Q: Which surface of the target does this antibody Fv cover?

A: It covers a largely helical face of a DUF1871 family protein from Bacillaceae. The heavy chain meets glutamates and hydrophobic residues, while the light chain lies against a lysine-rich area. Every structure and binding outcome here is computed rather than measured.

Q: Here is the target: MKRLALPIVTKHINQWDPEYLLELGAPDDEYEYEIKQIVKAVLESKDEIEVAEAIQDTFRRAFDREYDYEECHTIAAKIWKELYE

And the starting design: VH: EVQLQESGPSLVKPSQTLSLTCSVTGDSVARASWSWIRKFPGNKLEYMGYIRIRGITHYHPSLKSRISITRDTSKNQYYLQLNSVTTEDTATYYCARSNLEYWGQGTSVTVSS VL: DIVLTQSPATLSVTPGDSVSLSCRASQSIDDDLHWYQQKSHESPRLLIKYADELESGIPSRFSGSGSGTDFTLSINSVETEDFGMYFCQQRYEQIGTFGGGTKLEIK

In silico complex, binder last:
């Protein structure tokens, strides 16, 4: 399951690019640490709400700012659907 | 090819600030993440911290109170500042791209009276 | 704070021997364990990513294995250029820590 989750989470986090790091020219692995944290959360979560909270918390800790829950939930829903539905 | 070169003083007195420069060629400092690592006498390595695009920094918890990593993208350089040094900060200092695939040659710094 | 313990501290061998170097983590780090070589007067060189992924340009006599807490770097038929220090690093944390190193030296 982790092997399947990693590429799905990577795709959606990199497409989201909330800090515009990839847009500014960072390598494709720039969010690798955040992605690893989110993969762990996805595998442990009961629903997409828990994934949304994990995305929000992971990025808040990494970038020291608040992230909009609804924006995080949109990303979480895409990940959850592709992985579990 | 990416190349990194450390520069700075080889001797610093206790309680002073250690300041090092990393000059980067073959890549843009503005578009990647850049690290400082040090190797103590006795061959122990410590990952000191790194600076990301947009200037976001992450530091080793034991150094948070005295470390600063900054960059100047117009010079394609990034910097280490370590405040209030003691003899325990004597080490070889390396700059590296944060994926640690590219390292500088290292610069030896002694902290002594 | 994840502690990596490398053993042995020193390993004395003759070229042609096959050897294994150990790295043990104080807690599970999944496969987030990376191996570096540092020869005298050189900077460290990445050998292996994620426990078992050989870096481009590294000879196939190097290999890695393990997951969780116990990891091994193996060198099949040591060559004279292989002598030096070997470090493991965990990247499970945002600021990854290194092991204390194993010195591979000629017997």
């Amino acid at each position: 399951m982790k092997r399947l989750a990693l590429p799905i989470v990577t795709k959606h986090i990199n497409q989201w690019d909330p800090e515009y790091l990839l847009e500014l020219g960072a390598p494709d692995d720039e969010y690798e640490y955040e992605i690893k944290q989110i993969v762990k959360a996805v595998l442990e979560s009961k629903d997409e709400i828990e994934v949304a909270e994990a995305i929000q918390d992971t990025f808040r800790r990494a970038f020291d700012r608040e992230y909009d829950y609804e924006e995080c939930h949109t990303i979480a829903a895409k990940i959850w659907k592709e992985l579990y539905e | 090819e990416v190349q990194l070169q450390e520069s700075g003083p080889s001797l610093v007195k206790p309680s002073q600030t250690l300041s090092l420069t990393c000059s980067v060629t073959g890549d843009s400092v503005a578009r990647a993440s850049w690290s400082w690592i040090r190797k103590f006498p006795g061959n122990k390595l410590e990952y000191m911290g790194y600076i990301r695009i947009r200037g976001i920094t992450h530091y080793h918890p034991s150094l948070k109170s005295r470390i600063s990593i900054t960059r100047d993208t117009s010079k394609n350089q990034y910097y280490l500042q370590l405040n209030s040094v003691t003899t325990e900060d004597t080490a070889t200092y390396y700059c590296a791209r944060s994926n640690l695939e590219y390292w500088g040659q290292g610069t030896s710094v002694t902290v002594s009276s | 704070d994840i502690v990596l313990t490398q053993s042995p501290a020193t390993l004395s061998v003759t070229p042609g021997d096959s050897v294994s170097l150990s790295c043990r983590a104080s807690q599970s780090i999944d496969d987030d364990l990376h191996w570096y070589q540092q020869k005298s007067h050189e900077s460290p060189r990445l050998l292996i990513k994620y426990a078992d992924e050989l870096e481009s340009g590294i000879p196939s006599r190097f290999s890695g294995s393990g997951s969780g807490t116990d990891f091994t770097l193996s060198i099949n038929s040591v060559e004279t250029e292989d002598f030096g220090m070997y470090f493991c690093q965990q990247r499970y944390e945002q600021i990854g820590t290194f092991g204390g190193g194993t010195k591979l030296e000629i017997k």

How do we refer to their residues?

A: H: and L: mark the binder's heavy and light chains, and target residues have no prefix. Numbering is sequential along each chain, not an antibody scheme. Each variant is compared with its parent, the best design so far.

Q: L:Tyr92 hydrogen-bonds to Lys40, L:Gln94 rests against Tyr33, and L:Leu33 makes no steady contact. Does L:Leu33Val + L:Tyr92Glu + L:Gln94Glu strengthen, weaken or preserve binding?

A: Preserves it, by this prediction, so the parent stays. L:Glu92 forms a salt bridge with Lys40, while L:Glu94 keeps Tyr33 but sits near Glu34. Attraction and repulsion may cancel.

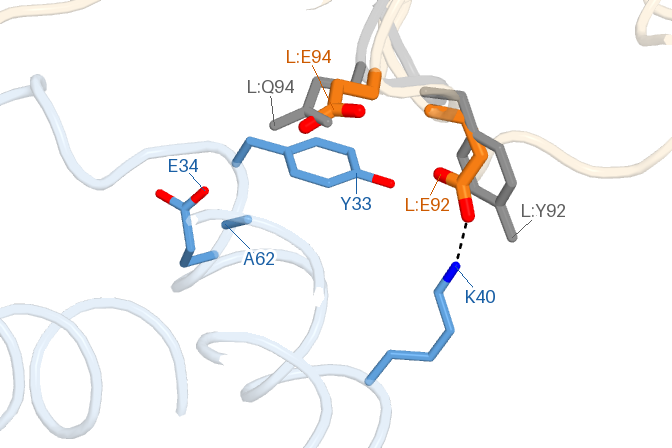
L:Tyr92Glu and L:Gln94Glu near Tyr33, Glu34 and Lys40, with old side chains gray, new ones orange and target residues blue. These views use one predicted model apiece and draw its polar contacts as dashes; some don't hold up in repeat predictions, and the text doesn't count them.

Q: H:Ile56 touches Phe63. Would H:Ile56Asn + L:Tyr92Trp, again changing the partner of Lys40, be preferred over the parent?

A: Yes, it is predicted to bind better and becomes the parent. H:Asn56 and nearby H:His58 both gain hydrogen bonds to the Ala62 backbone, and L:Trp92 lies against Lys40. The backbone bonds may help, as may a broad ring along lysine's hydrocarbon stem, but neither swap is isolated.

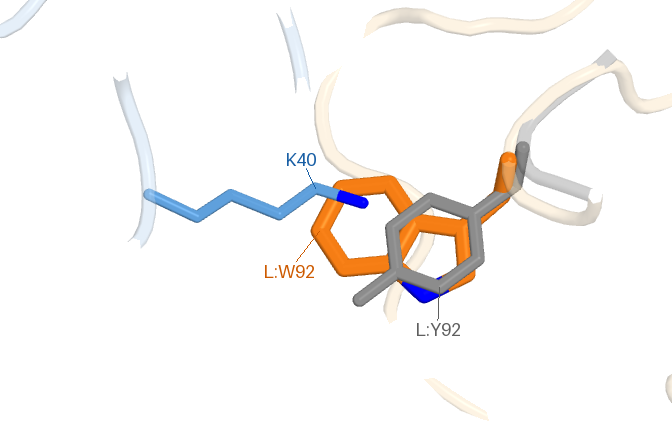
L:Tyr92Trp beside Lys40.

Q: L:Asp30 pairs with Lys2, and L:Trp92 covers Lys40. Is L:Asp30Arg + L:Trp92Tyr tolerated without loss of affinity?

A: No, predicted affinity falls. The tyrosine regains its hydrogen bond to Lys40, but L:Arg30 puts positive charge beside Lys2. Turning attraction into repulsion is a likely cost.

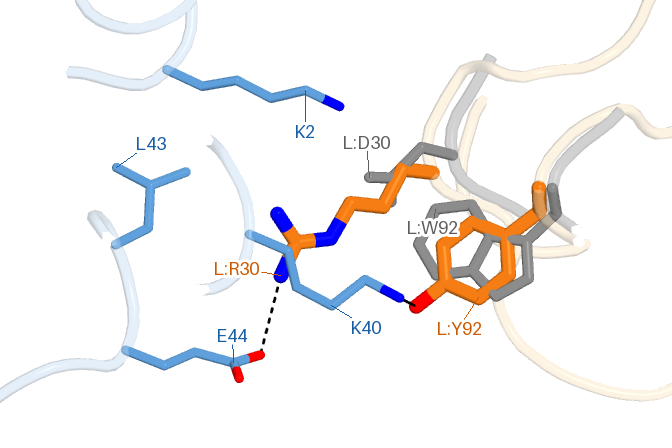
L:Trp92Tyr and L:Asp30Arg with Lys40 and Lys2.

Q: H:Ser33 hydrogen-bonds to Glu30. L:Arg91 bonds through its backbone to Lys36, despite their like charges. Is H:Ser33His + L:Arg91Tyr tighter or looser than the parent?

A: Far looser, by prediction. No reliable pose emerges, so contacts cannot explain it, though either ring might fit poorly.

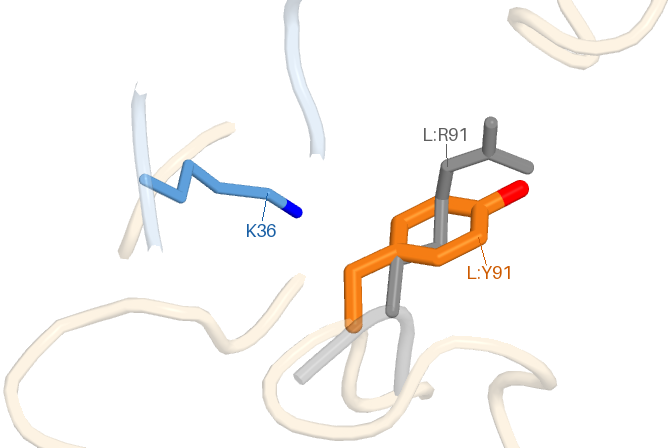
L:Arg91Tyr with Lys36.

Q: H:Ile53 nestles against Leu21, Ala26 and Glu30, L:Asp32 pairs with Lys36, and L:Trp92 meets Lys40. Does H:Ile53Val + L:Asp32Glu + L:Trp92Asp gain affinity?

A: No, modelled affinity drops sharply. H:Val53 and L:Glu32 keep the same partners and L:Asp92 bridges to Lys40, but the L:Arg91 backbone bond to Lys36 disappears. The longer acid may displace that lysine, and losing the ring may add to the cost.

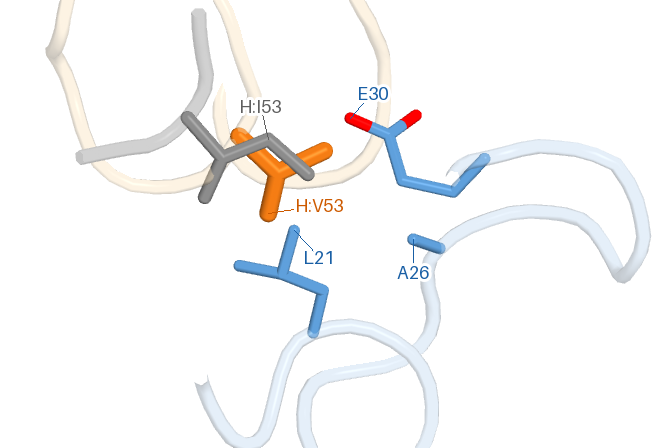
H:Ile53Val among Leu21, Ala26 and Glu30.

Q: H:Glu101 has no steady target partner, whereas L:Trp92 has Lys40. Does H:Glu101Asp + L:Trp92Glu improve binding, or is it a liability?

A: It's a predicted liability. H:Asp101 stays out of contact, and L:Glu92 forms a salt bridge with Lys40. Charged groups must shed water to pair, so this may be worth less than tryptophan's packing, although an indirect heavy-chain effect remains possible.

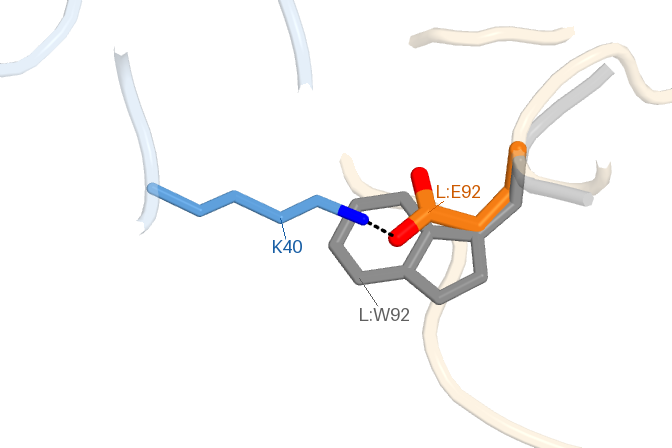
L:Trp92Glu beside Lys40.

Q: H:Arg54 holds Glu19 by both side chain and backbone. L:Glu93 grazes Tyr33, which L:Gln94 touches and hydrogen-bonds. What is your estimate for H:Arg54Asn + L:Glu93Phe + L:Gln94Val?

A: It greatly weakens predicted binding. The pose is too uncertain to show which swap is responsible.

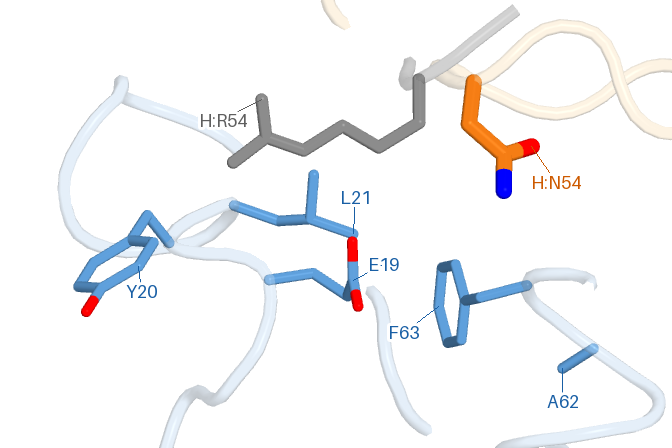
H:Arg54Asn with Glu19, Leu21, Ala62 and Phe63.

Q: Would H:Arg54Asn + L:Trp92Asp, replacing the partners of Glu19 and Lys40, be preferred?

A: No, the parent is expected to bind better. H:Asn54 hydrogen-bonds to Glu19 and touches Leu21 and Phe63, while L:Asp92 pairs with Lys40. These apparently fail to repay the lost arginine salt bridge and tryptophan packing.

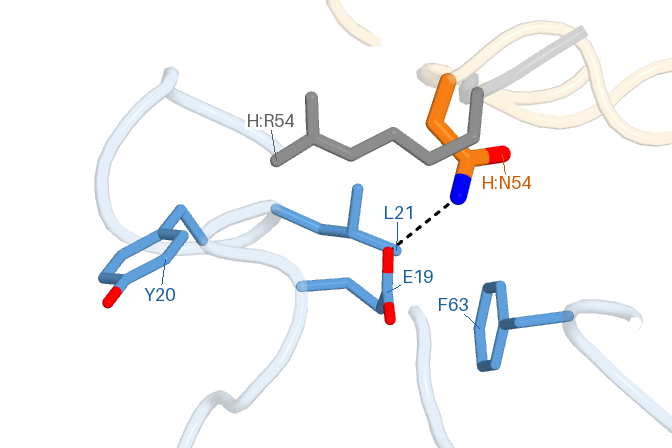
H:Arg54Asn near Glu19, Tyr20, Leu21 and Phe63.

Q: Neither L:Leu33 nor L:Glu55 steadily touches the target, and L:Gln94 holds Tyr33. Is L:Leu33Val + L:Glu55Leu + L:Gln94Glu tolerated?

A: Yes, and computed affinity even improves, so all three swaps enter the parent. L:Glu94 keeps the packing and backbone hydrogen bond with Tyr33, and L:Arg91's charge no longer sits close to Lys36. That relief or subtle loop adjustments may help, but the contacts offer no clear explanation.

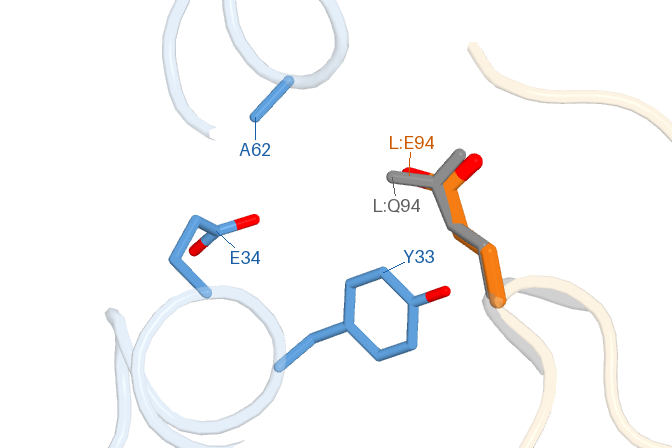
L:Gln94Glu with Tyr33, Glu34 and Ala62.

Q: H:Arg54 pairs with Glu19, H:Arg97 brushes Pro27, and L:Asp31 pairs with Lys2. Is H:Arg54Tyr + H:Arg97Trp + L:Asp31Tyr tighter or looser?

A: Much looser in the model. H:Tyr54 hydrogen-bonds to Glu19, H:Trp97 rests on Pro27, and L:Tyr31 meets Lys2 and Arg3. However, the replaced residues' salt bridges vanish, as does the H:Asn56 bond to Ala62. Added aromatic contact seems a poor substitute.

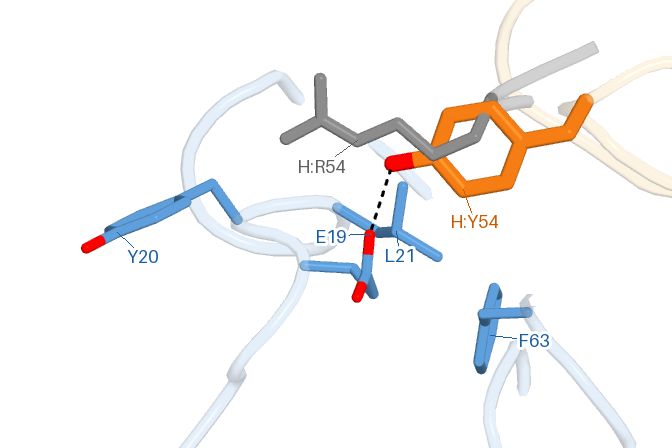
H:Arg54Tyr near Glu19, Leu21 and Phe63.

Q: H:Arg54 and L:Asp32 form salt bridges with Glu19 and Lys36, respectively. Is H:Arg54Gly + L:Asp32Gly a gain in affinity?

A: No, it greatly reduces predicted affinity. Neither glycine holds the target, although L:Asp31 picks up Lys36. Lost charge pairing and floppier loops could both contribute.

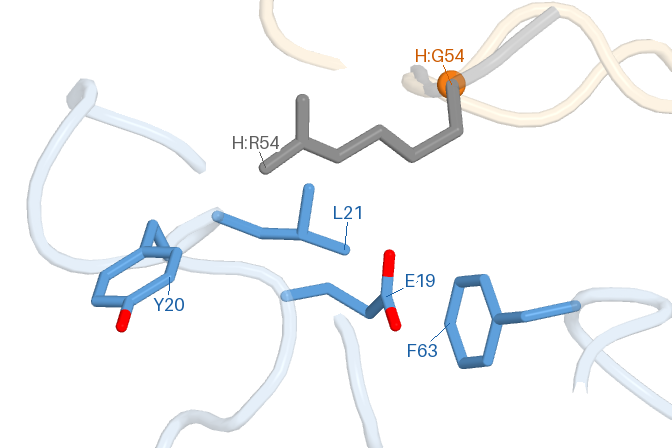
H:Arg54Gly with Glu19, Leu21 and Phe63.

Q: H:His58 bonds to the Ala62 backbone, L:Asp31 pairs with Lys2, and L:Trp92 lies on Lys40. Is H:His58Met + L:Asp31Tyr + L:Trp92Gln an improvement or a liability?

A: A large liability, as computed. H:Met58 loses steady contact, L:Gln92 only skims Tyr33, and L:Tyr31 bonds to the Lys2 backbone and touches Arg3. Loosening the hold on both Ala62 and Lys40 probably outweighs the additions.

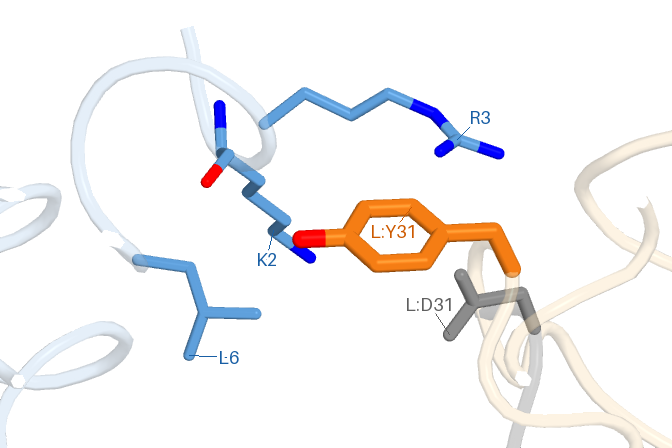
L:Asp31Tyr with Lys2, Arg3 and Leu6.

Q: H:Ser33 bonds to Glu30, while H:Asn99 just reaches Asp29 and L:Glu93 grazes Tyr33. Does H:Ser33Phe + H:Asn99Ser + L:Glu93Asp strengthen, weaken or preserve binding?

A: Weakens it greatly, by this prediction, leaving no trustworthy pose. The earlier histidine variant also puts a ring in place of H:Ser33, hinting at limited room, though both carry other swaps.

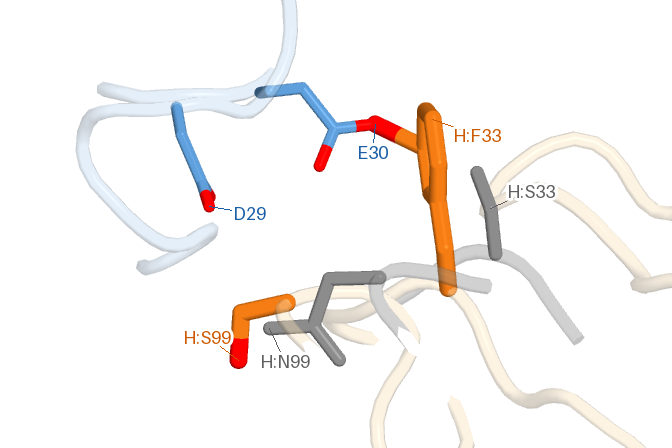
H:Ser33Phe and H:Asn99Ser with Asp29 and Glu30.

Q: H:Ala30 lacks steady contact, H:Ser33 bonds to Glu30, and H:Asn56 bonds to Ala62. Would H:Ala30Asp + H:Ser33Asn + H:Asn56Thr be preferred?

A: No, the parent has better predicted binding. H:Asn33 and H:Thr56 keep those hydrogen bonds, and the threonine adds Phe63, while L:Tyr50 slips off Lys36. The cause is unclear, though extra negative charge near an acidic surface might hurt.

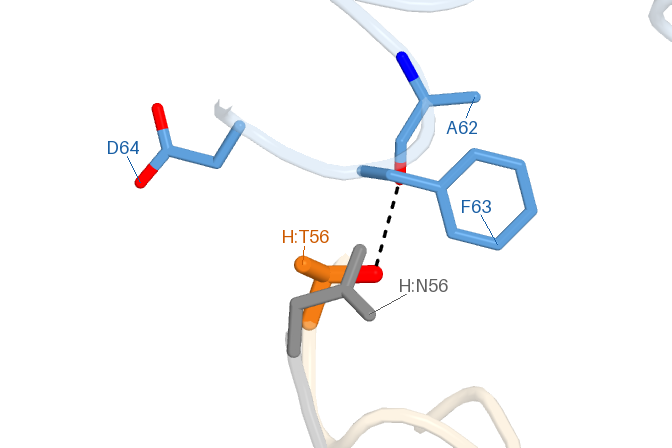
H:Asn56Thr beside Ala62, Phe63 and Asp64.

Q: H:Ala32 lightly touches Pro27 and Glu30, while L:Asp30 and L:Asp32 pair with Lys2 and Lys36. Is H:Ala32Tyr + L:Asp30Tyr + L:Asp32Tyr tolerated?

A: No, much predicted affinity is lost. H:Tyr32 meets Pro27, and the light-chain tyrosines lie against the lysines without balancing their charge. L:Trp92 also shifts from Lys40 to Lys36. Lys2 and Lys36 appear to favor acidic partners.

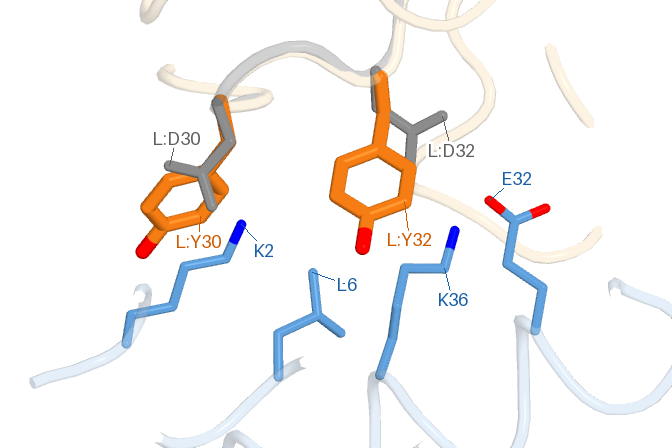
L:Asp32Tyr and L:Asp30Tyr near Lys2, Glu32 and Lys36, with the old binder laid onto the new pose.

Q: L:Tyr50 hydrogen-bonds to Glu32 and touches Lys36, H:Arg54 pairs with Glu19, and L:Asp32 with Lys36. Is H:Arg54Tyr + L:Asp32Gly + L:Tyr50Phe tighter or looser?

A: Far looser, the model predicts, with no dependable pose to inspect. Each swap removes a charge or hydroxyl used by the parent, which may be why.

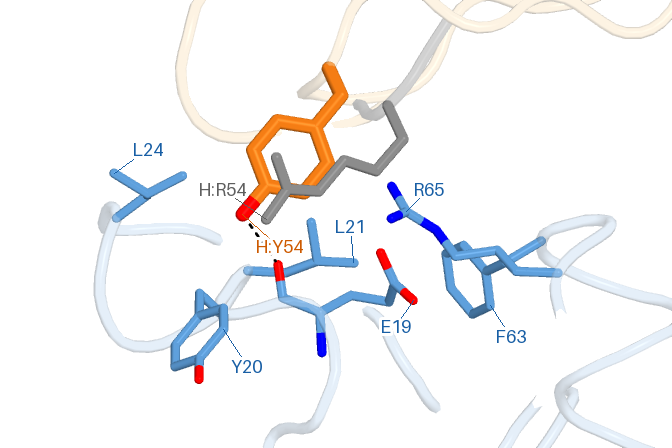
H:Arg54Tyr with Glu19, Leu21, Phe63 and Arg65.

Q: H:Asn56 bonds to Ala62, H:Glu101 has no steady contact, and L:Trp92 covers Lys40. Does H:Asn56Ile + H:Glu101Asp + L:Trp92Glu gain affinity?

A: No, computed affinity falls steeply. H:Ile56 trades the backbone bond for Phe63 packing, and L:Glu92 pairs with Lys40. The other two swaps cost less without the isoleucine, suggesting that asparagine matters, although that comparison spans different parents.

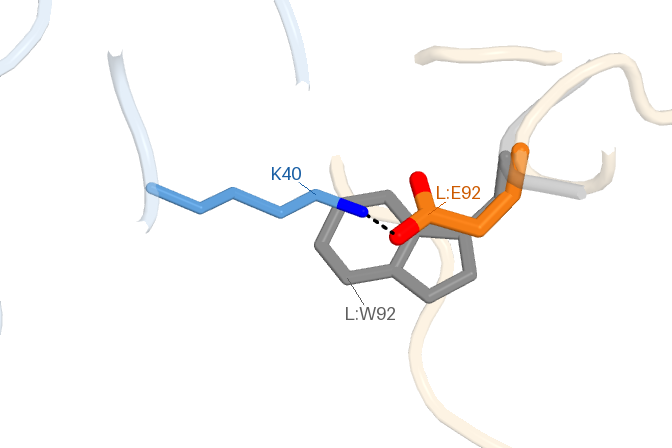
L:Trp92Glu next to Lys40.

Q: H:Arg31 skims the stretch from Leu24 to Pro27. H:Arg52 bridges Glu30 and Glu34, bonds to the Glu30 backbone and touches Phe63. Does H:Arg31Gln + H:Arg52Met improve binding, or is it a liability?

A: It's a severe predicted liability. H:Gln31 bonds to the Leu24 backbone, but H:Met52 keeps only Phe63. Depriving the glutamates of their positive partner is the likeliest cause.

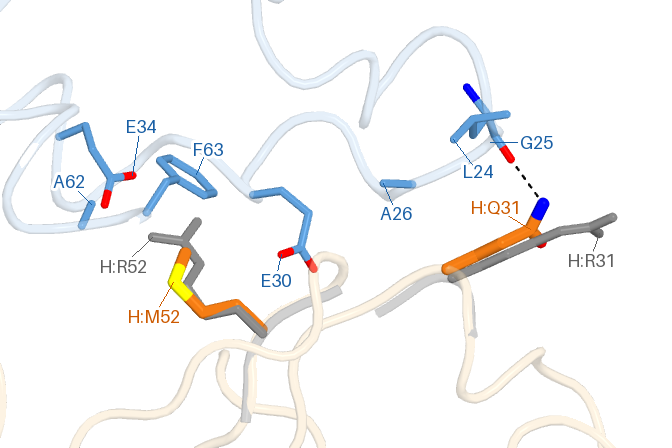
H:Arg52Met and H:Arg31Gln with Leu24, Glu30, Glu34 and Phe63.

Q: Which design comes out best overall?

A: The one carrying H:Ile56Asn + L:Leu33Val + L:Glu55Leu + L:Tyr92Trp + L:Gln94Glu. It is predicted to bind far better than the start, with a confidently modelled interface.

Its sequence is: VH: EVQLQESGPSLVKPSQTLSLTCSVTGDSVARASWSWIRKFPGNKLEYMGYIRIRGNTHYHPSLKSRISITRDTSKNQYYLQLNSVTTEDTATYYCARSNLEYWGQGTSVTVSS VL: DIVLTQSPATLSVTPGDSVSLSCRASQSIDDDVHWYQQKSHESPRLLIKYADELLSGIPSRFSGSGSGTDFTLSINSVETEDFGMYFCQQRWEEIGTFGGGTKLEIK

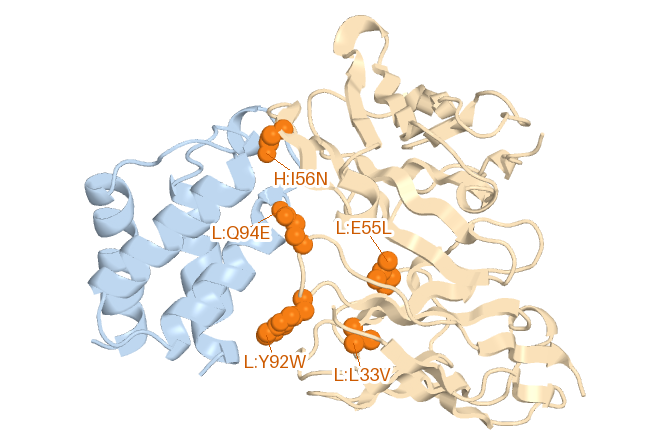
The final complex, with the target pale blue, the binder pale orange and side chains that differ from the start as orange spheres.

Q: So what does this target want from a binder?

A: The predictions favor matching charges: H:Arg52 for Glu30 and Glu34, H:Arg54 for Glu19, and L:Asp30, L:Asp31 and L:Asp32 for Lys2 and Lys36. They also favor hydrogen-bond donors, with small H:Ser33 at Glu30, H:Asn56 and H:His58 at the Ala62 backbone, and L:Tyr50 at Glu32. Packing comes from H:Ile53 against Leu21 and Ala26, L:Trp92 along Lys40, and L:Glu94 on Tyr33.

Because the swaps come in groups, single-position lessons are inferences. Still, the predictions argue against trading the charged anchors for aromatics or glycine, putting a ring in place of H:Ser33, or replacing L:Trp92 with an acid merely because it faces a lysine.